Mutations in a minibinder against an Aeromonas Arm DNA-binding domain-containing protein

Target, the Arm DNA-binding domain-containing protein from Aeromonas: MPSTDITARQAKWSGKPNGDKLADEKGLFLLVNKSGKYWKLKYRHGGKEKKLALGVYPEVSLREARAKRDEARRVIAEGIDPGTIN

Starting binder: SKEQYYNLLEEAADDLENPVESPLDVAMKVLEFKNIIELAYKEGISKKEIKKLKKIRKKLKKLAKKPGGLSKKDKKKTKKIAKMVMKIVNQ

The two are predicted to dock like this:
């Protein structure tokens, strides 16, 4: 669980082929693999599990990833036209 | 890194090659491309390439606005957009 920026910084790929997933709250997780550390949002739509790329650690901090997650979750909850997304 | 940017593009293309099912699915891709474009600026990706990304995002926005859902033709457009993304990745 990447509950702090320190946890995200210190995360290392274990060698797992599909990468290591360090969960935060509300569907946000950090995917750690050979090539880097990637913020993803796991969500469900139409009975299917889906993932949204939010950015790359450390360029996108934990705080920024949480903000992007919250924005995306508002879109999901409201069905908002992407033309109203900044 | 630039490698991470191209990895994100490739993953987005993979998603688009599996037909998106609704305007909401496309809306989520519009948001994802906003994030990819932000990364492109930070990594110093060329203005010409970023212009292509913005065009792709605009095409996705039009699909997300379709009233009454996505037609079979609209879903075929998402596959065509995926090919546009992969041309950027494979250049």
């Amino acid at each position: 669980m990447p509950s702090t920026d320190i946890t995200a910084r210190q995360a290392k790929w274990s060698g797992k082929p599909n990468g290591d997933k360090l969960a935060d709250e509300k569907g946000l997780f950090l995917l750690v693999n050979k090539s880097g550390k990637y913020w993803k949002l796991k969500y469900r739509h139409g009975g299917k599990e889906k993932k949204l790329a939010l950015g790359v650690y450390p360029e996108v901090s934990l705080r920024e990833a949480r903000a992007k997650r919250d924005e995306a979750r508002r879109v999901i909850a409201e069905g908002i036209d992407p033309g109203t997304i900044n | 890194s630039k490698e991470q940017y191209y990895n994100l593009l490739e993953e987005a293309a993979d998603d688009l090659e599996n037909p998106v099912e609704s305007p909401l699915d496309v809306a989520m891709k519009v948001l994802e491309f906003k994030n990819i474009i932000e990364l492109a600026y930070k990594e110093g990706i060329s203005k010409k390439e970023i212009k292509k990304l913005k065009k792709i995002r605009k095409k996705l926005k039009k699909l997300a606005k379709k009233p009454g859902g996505l037609s079979k033709k609209d879903k075929k457009k998402t596959k065509k957009i995926a090919k546009m993304v992969m041309k950027i990745v494979n250049q």

All structures and binding effects described here are computed, and none has been measured.

1. The first design makes E11L/D15R in the binder's first helix. Glu11 forms a salt bridge with target Lys40, while Asp15 has no steady contact. The modelled interaction gets much weaker, with no reliable pose. Leucine cannot pair with lysine, and arginine adds positive charge nearby, so either may contribute.

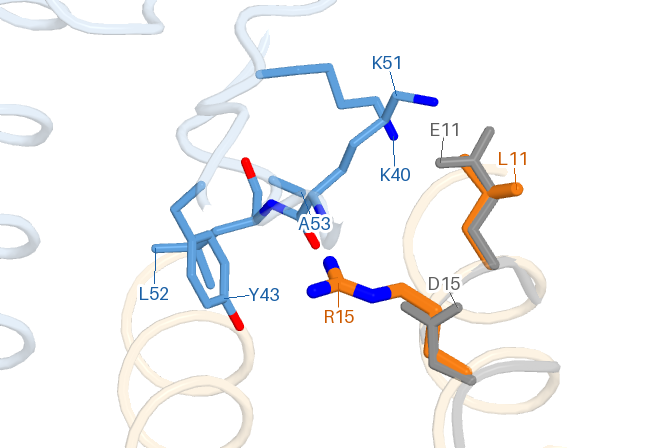
E11L/D15R overlaid on the earlier pose near target Lys40, with old side chains gray, new ones orange and target residues blue. Throughout, dashed lines are the polar contacts of just the one model drawn; the text follows the consensus of the predictions, so the two can differ.

2. Q4L/K34A/K42E replaces Gln4, which hydrogen-bonds to the backbone of target Ser35 and packs against target Tyr38 and Val56. Lys34 engages target Glu71 and Asn86, and Lys42 lies against target Glu59. The design scores far below the start and lacks a dependable pose. Plausible causes are lost polar bonds and a new acid beside Glu59.

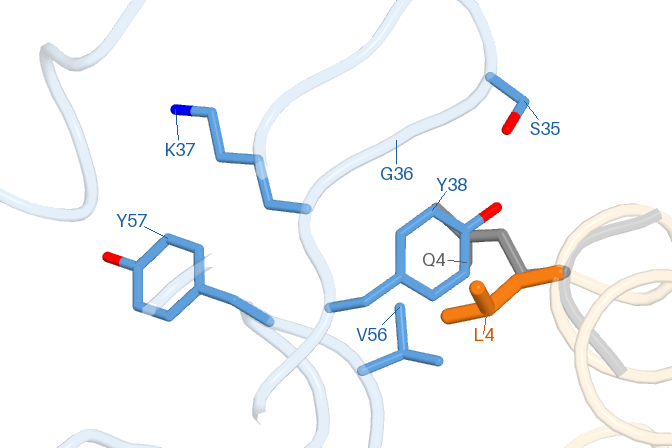
Q4L overlaid on the earlier pose near target Ser35, Tyr38 and Val56.

3. Q4H/E21A/E43G alters Gln4 again, along with Glu21, which pairs with target Lys48, and Glu43, which sits near the like-charged target Glu59. The set is predicted to be strongly deleterious, leaving the pose uncertain. Any relief of repulsion may be outweighed by lost contacts or by glycine loosening the second helix.

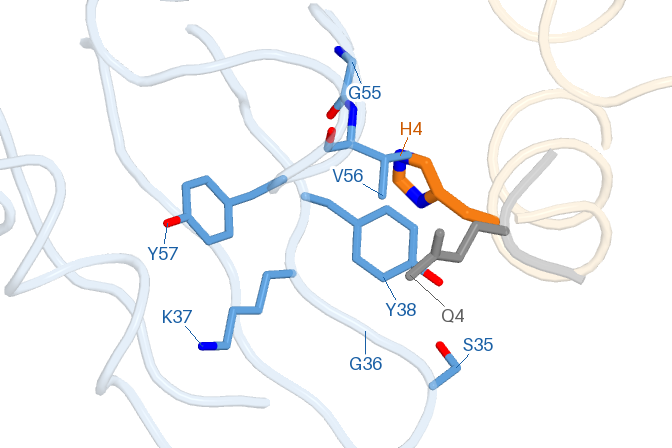
Q4H overlaid on the earlier pose near target Ser35, Tyr38 and Val56.

4. In Q4F/A64F/K65R, phenylalanines replace Gln4 and Ala64, which rests on target Pro82; Lys65 has no steady partner. The modelled interaction weakens sharply, and no clear pose emerges. The rings may be too bulky, and Phe4 cannot supply glutamine's hydrogen bond.

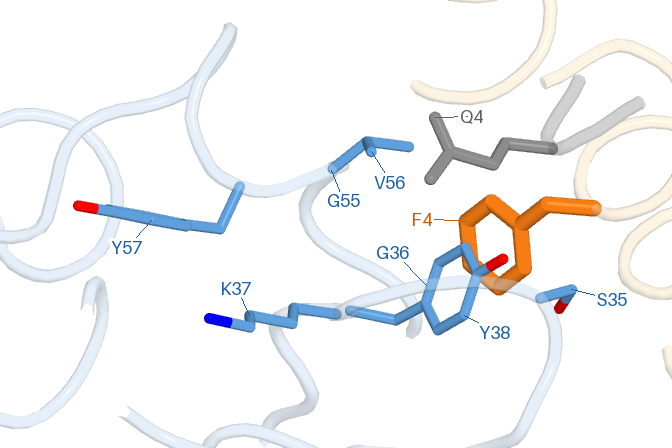
Q4F near target Ser35, Tyr38 and Val56.

5. E21D/D25F/L31A changes the acids paired with target Lys48 and Lys50, together with Leu31, which packs against target Ala72 and Ile85. It scores far below the start, without a settled pose. Losing the Asp25 salt bridge and most of the leucine side chain could each be costly.

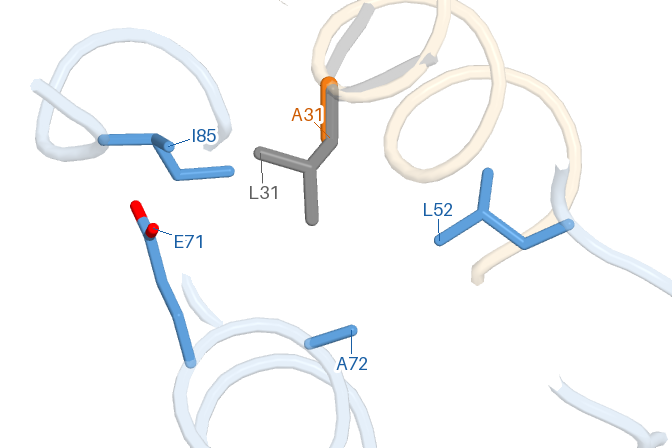
L31A overlaid on the earlier pose near target Ala72 and Ile85.

6. Q4R/L8F/E32Y combines another Gln4 substitution with changes to Leu8, which grazes target Tyr38, Ala53 and Val56, and Glu32, which lies on target Leu52 and Ala53. The predicted effect is severely deleterious, and the binder cannot be placed reliably. All the new residues are larger, suggesting crowding against the target's strands.

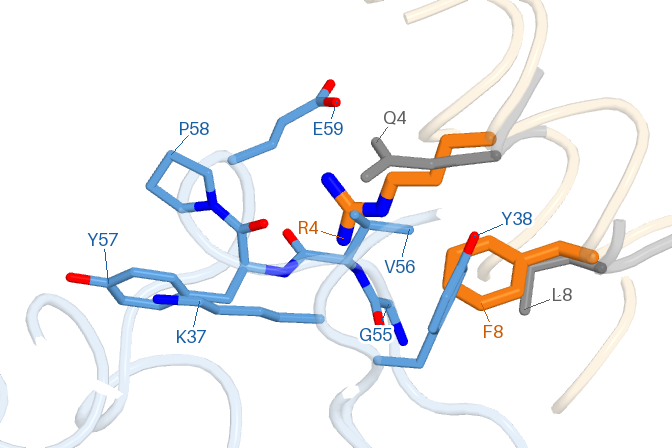
Q4R/L8F overlaid on the earlier pose near target Tyr38 and Val56.

7. S22P/L24F/M28R changes Ser22 and Leu24, which respectively hydrogen-bond to and pack against target His45. Met28 occupies a patch formed by target Tyr43, Leu52, Ala72, Val75 and Ile76. The modelled interaction gets far weaker, with an uncertain pose. A charge in this hydrophobic patch is a likely liability, though proline also removes the serine hydroxyl.

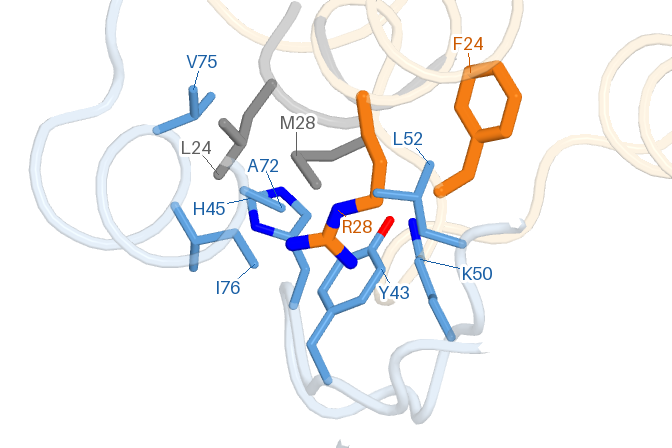
M28R/L24F overlaid on the earlier pose near target Tyr43, His45 and Leu52.

8. L8I/T78V alters the lightly engaged Leu8 and Thr78, a fourth-helix residue with no steady target contact. This design scores far below the start and has no dependable pose. The contacts do not explain so large a loss.

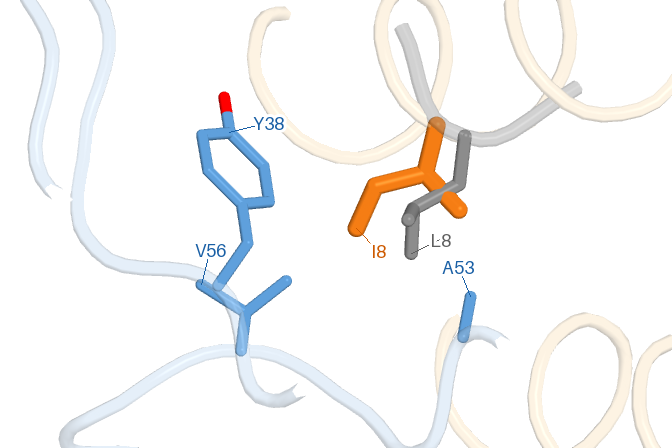
L8I overlaid on the earlier pose near target Tyr38, Ala53 and Val56.

9. M28W/L31I/E32W changes neighbouring second-helix residues that cover target Tyr43, Leu52, Ala53 and Ala72. The combination is predicted to be highly deleterious, and no firm pose results. Paired tryptophans beside a branched isoleucine may overfill the interface.

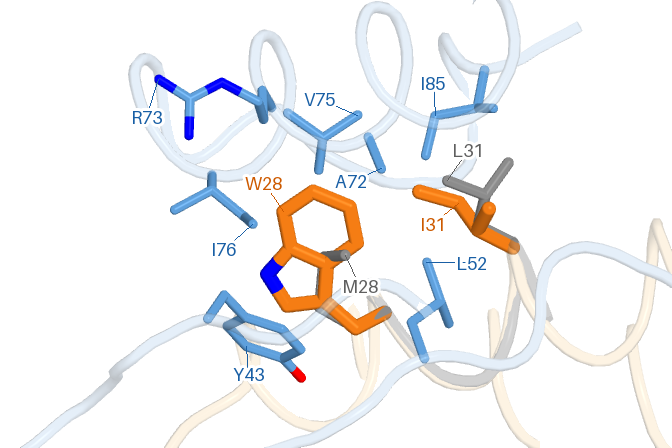
M28W/L31I overlaid on the earlier pose near target Tyr43, Leu52 and Ala72.

10. E3Q/L31I/K42E changes Glu3, which has no steady contact, Leu31 on target Ala72 and Ile85, and Lys42 beside target Glu59. The modelled interaction is much weaker and the pose unresolved. Repulsion from Glu59 or a poorly fitting isoleucine could be responsible.

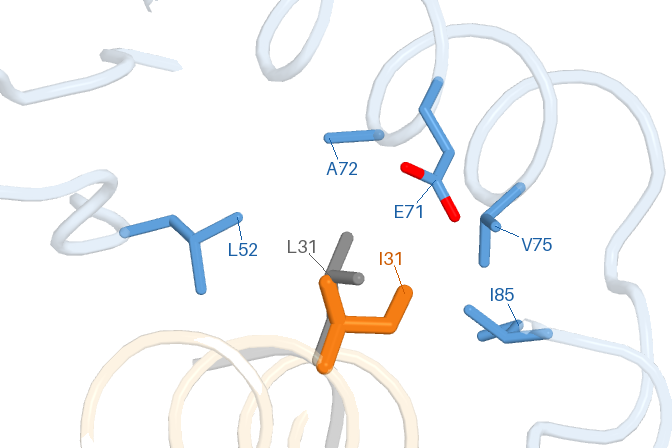
L31I overlaid on the earlier pose near target Ala72 and Ile85.

11. E11D/M28W shortens the acid paired with target Lys40 and enlarges Met28 in the hydrophobic patch. It scores far above the start and becomes the working design. Trp28 packs against target Tyr43, Leu52 and Ile76, while Asp11 only brushes Lys40. Binder Gln4 shifts its hydrogen bond to the backbone of target Lys37, and Leu8 settles against target Ala53. Better seating of the first helix or fuller packing may explain the gain, which neither mutation can claim alone. Tryptophan at 28 is evidently not enough to explain the loss in design 9.

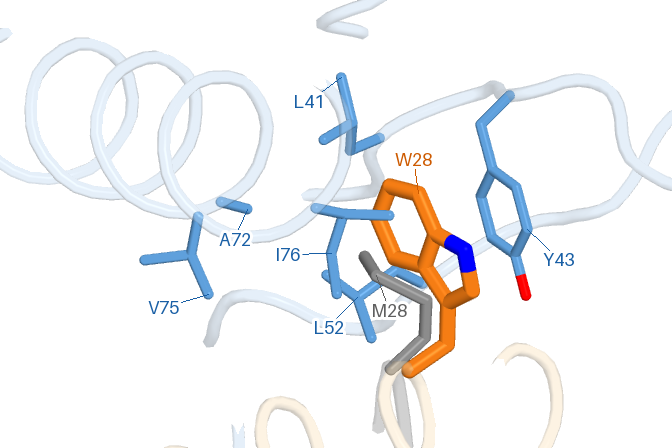
M28W near target Tyr43, Leu52 and Ile76.

12. E3D/L24A shortens Glu3, now hydrogen-bonded to target Ser35, and Leu24, which lies against target His45 and Ile76. The pair is predicted to be about neutral and is not kept. Asp3 has no steady contact, and Ala24 only skims His45, suggesting that the original contacts are dispensable here.

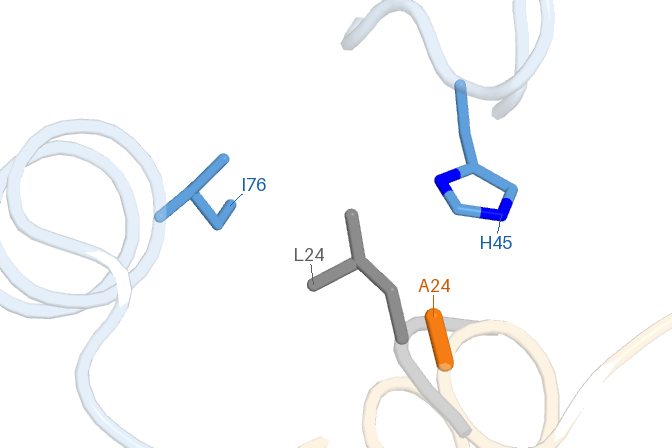
L24A near target His45 and Ile76.

13. P19H/E21D/W28M changes loop residues Pro19 and Glu21, neither in steady contact in the working design, and replaces Trp28 on target Tyr43, Leu52 and Ile76. The modelled interaction gets far weaker, with no reliable pose, and the mutations are discarded. Removing proline may loosen the loop, but the contacts cannot settle the cause.

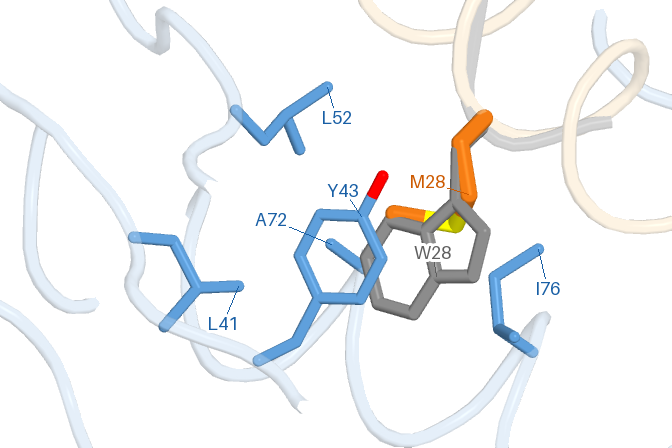
W28M overlaid on the earlier pose near target Tyr43, Leu52 and Ile76.

14. E21D/V26P/W28M repeats the changes at 21 and 28 and replaces Val26, which has no steady target contact. It scores above the working design and takes its place. Met28 packs against the same target residues as tryptophan did, and neither Asp21 nor Pro26 makes a steady contact. Binder Gln4 now bonds to the backbone of target Ser35 instead of Lys37. Proline may help shape the start of the second helix. The contrast with design 13 points to positions 19 and 26, without separating their effects.

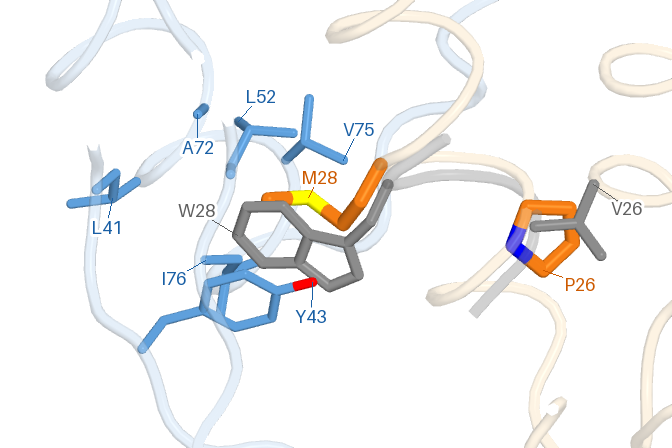
W28M/V26P with target Tyr43, Leu52 and Ile76.

15. Q4E/L24A/V30I changes Gln4 at target Ser35, Tyr38 and Val56, Leu24 on target His45 and Val75, and Val30 on target Pro82. The set is predicted to be strongly deleterious, leaves the pose uncertain and is dropped. Since design 12 tolerates L24A, the other mutations are likelier causes. Glutamate, in particular, cannot donate glutamine's hydrogen bond.

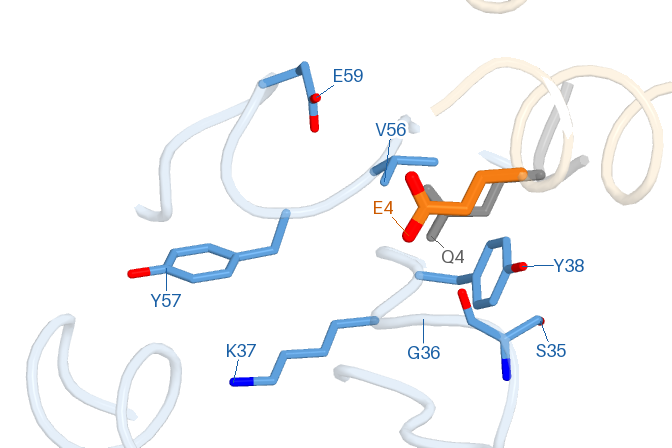
Q4E near target Ser35, Tyr38 and Val56.

16. E32M/L39P replaces Glu32, which packs on target Leu52 and Ala53 and hydrogen-bonds to the Ala53 backbone, and Leu39, which contacts target Val56. It scores far below the working design, without a dependable pose, and is not kept. Methionine gives up that bond, and proline this deep in the helix probably distorts it.

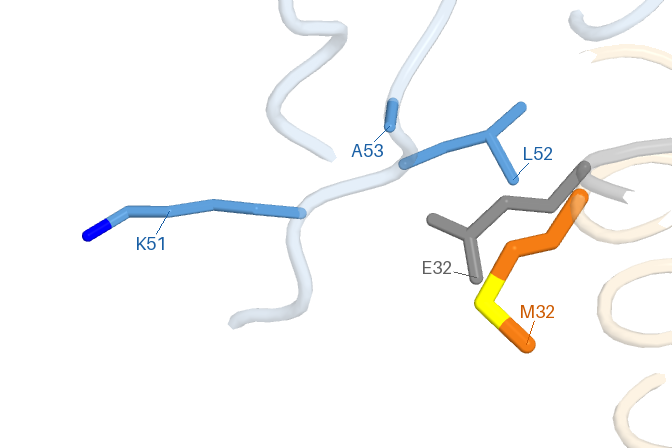
E32M overlaid on the earlier pose near target Leu52 and Ala53.

Design 14 is the best overall and scores far above the start, with a confidently predicted interface. It carries E11D/E21D/V26P, and position 28 has returned to methionine.

Final binder: SKEQYYNLLEDAADDLENPVDSPLDPAMKVLEFKNIIELAYKEGISKKEIKKLKKIRKKLKKLAKKPGGLSKKDKKKTKKIAKMVMKIVNQ

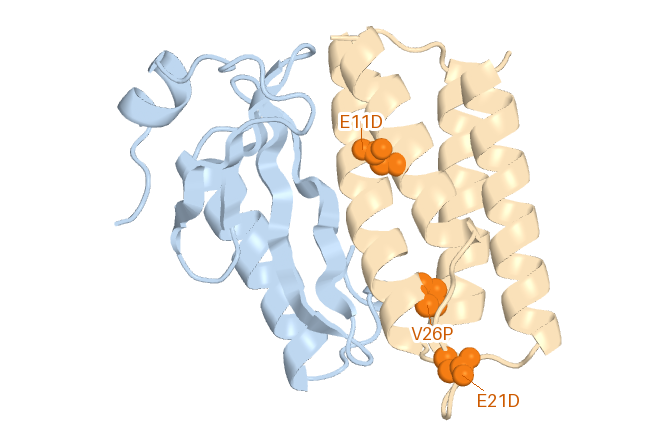
The final complex, with the target pale blue, the binder pale orange and side chains that differ from the start as orange spheres.

The predictions favor a hydrophobic centre on the binder's second helix. Methionine or tryptophan at 28 covers target Tyr43, Leu52 and Ile76, while Leu31 meets target Ala72, Val75 and Pro82. Beside them, Glu32 and Asn35 hydrogen-bond to the backbone of target Ala53. On the first helix, the favored Gln4 bonds to the target backbone near Ser35, and Leu8 rests on target Tyr38.

Complementary charges surround this centre in the final model. Binder Asp11, Asp25 and Glu38 pair with target Lys40, Lys50 and Lys68, respectively, and binder Lys34 pairs with target Glu71. Position 24 appears able to accept a smaller side chain, and proline is accommodated at 26.

The predictions disfavor designs that replace Gln4, Leu8, Leu31 or Glu32, or that put arginine at 28, proline at 39 or glutamate at 42 beside target Glu59. Every mutation was tested in combination, so these preferences for individual positions remain inferences.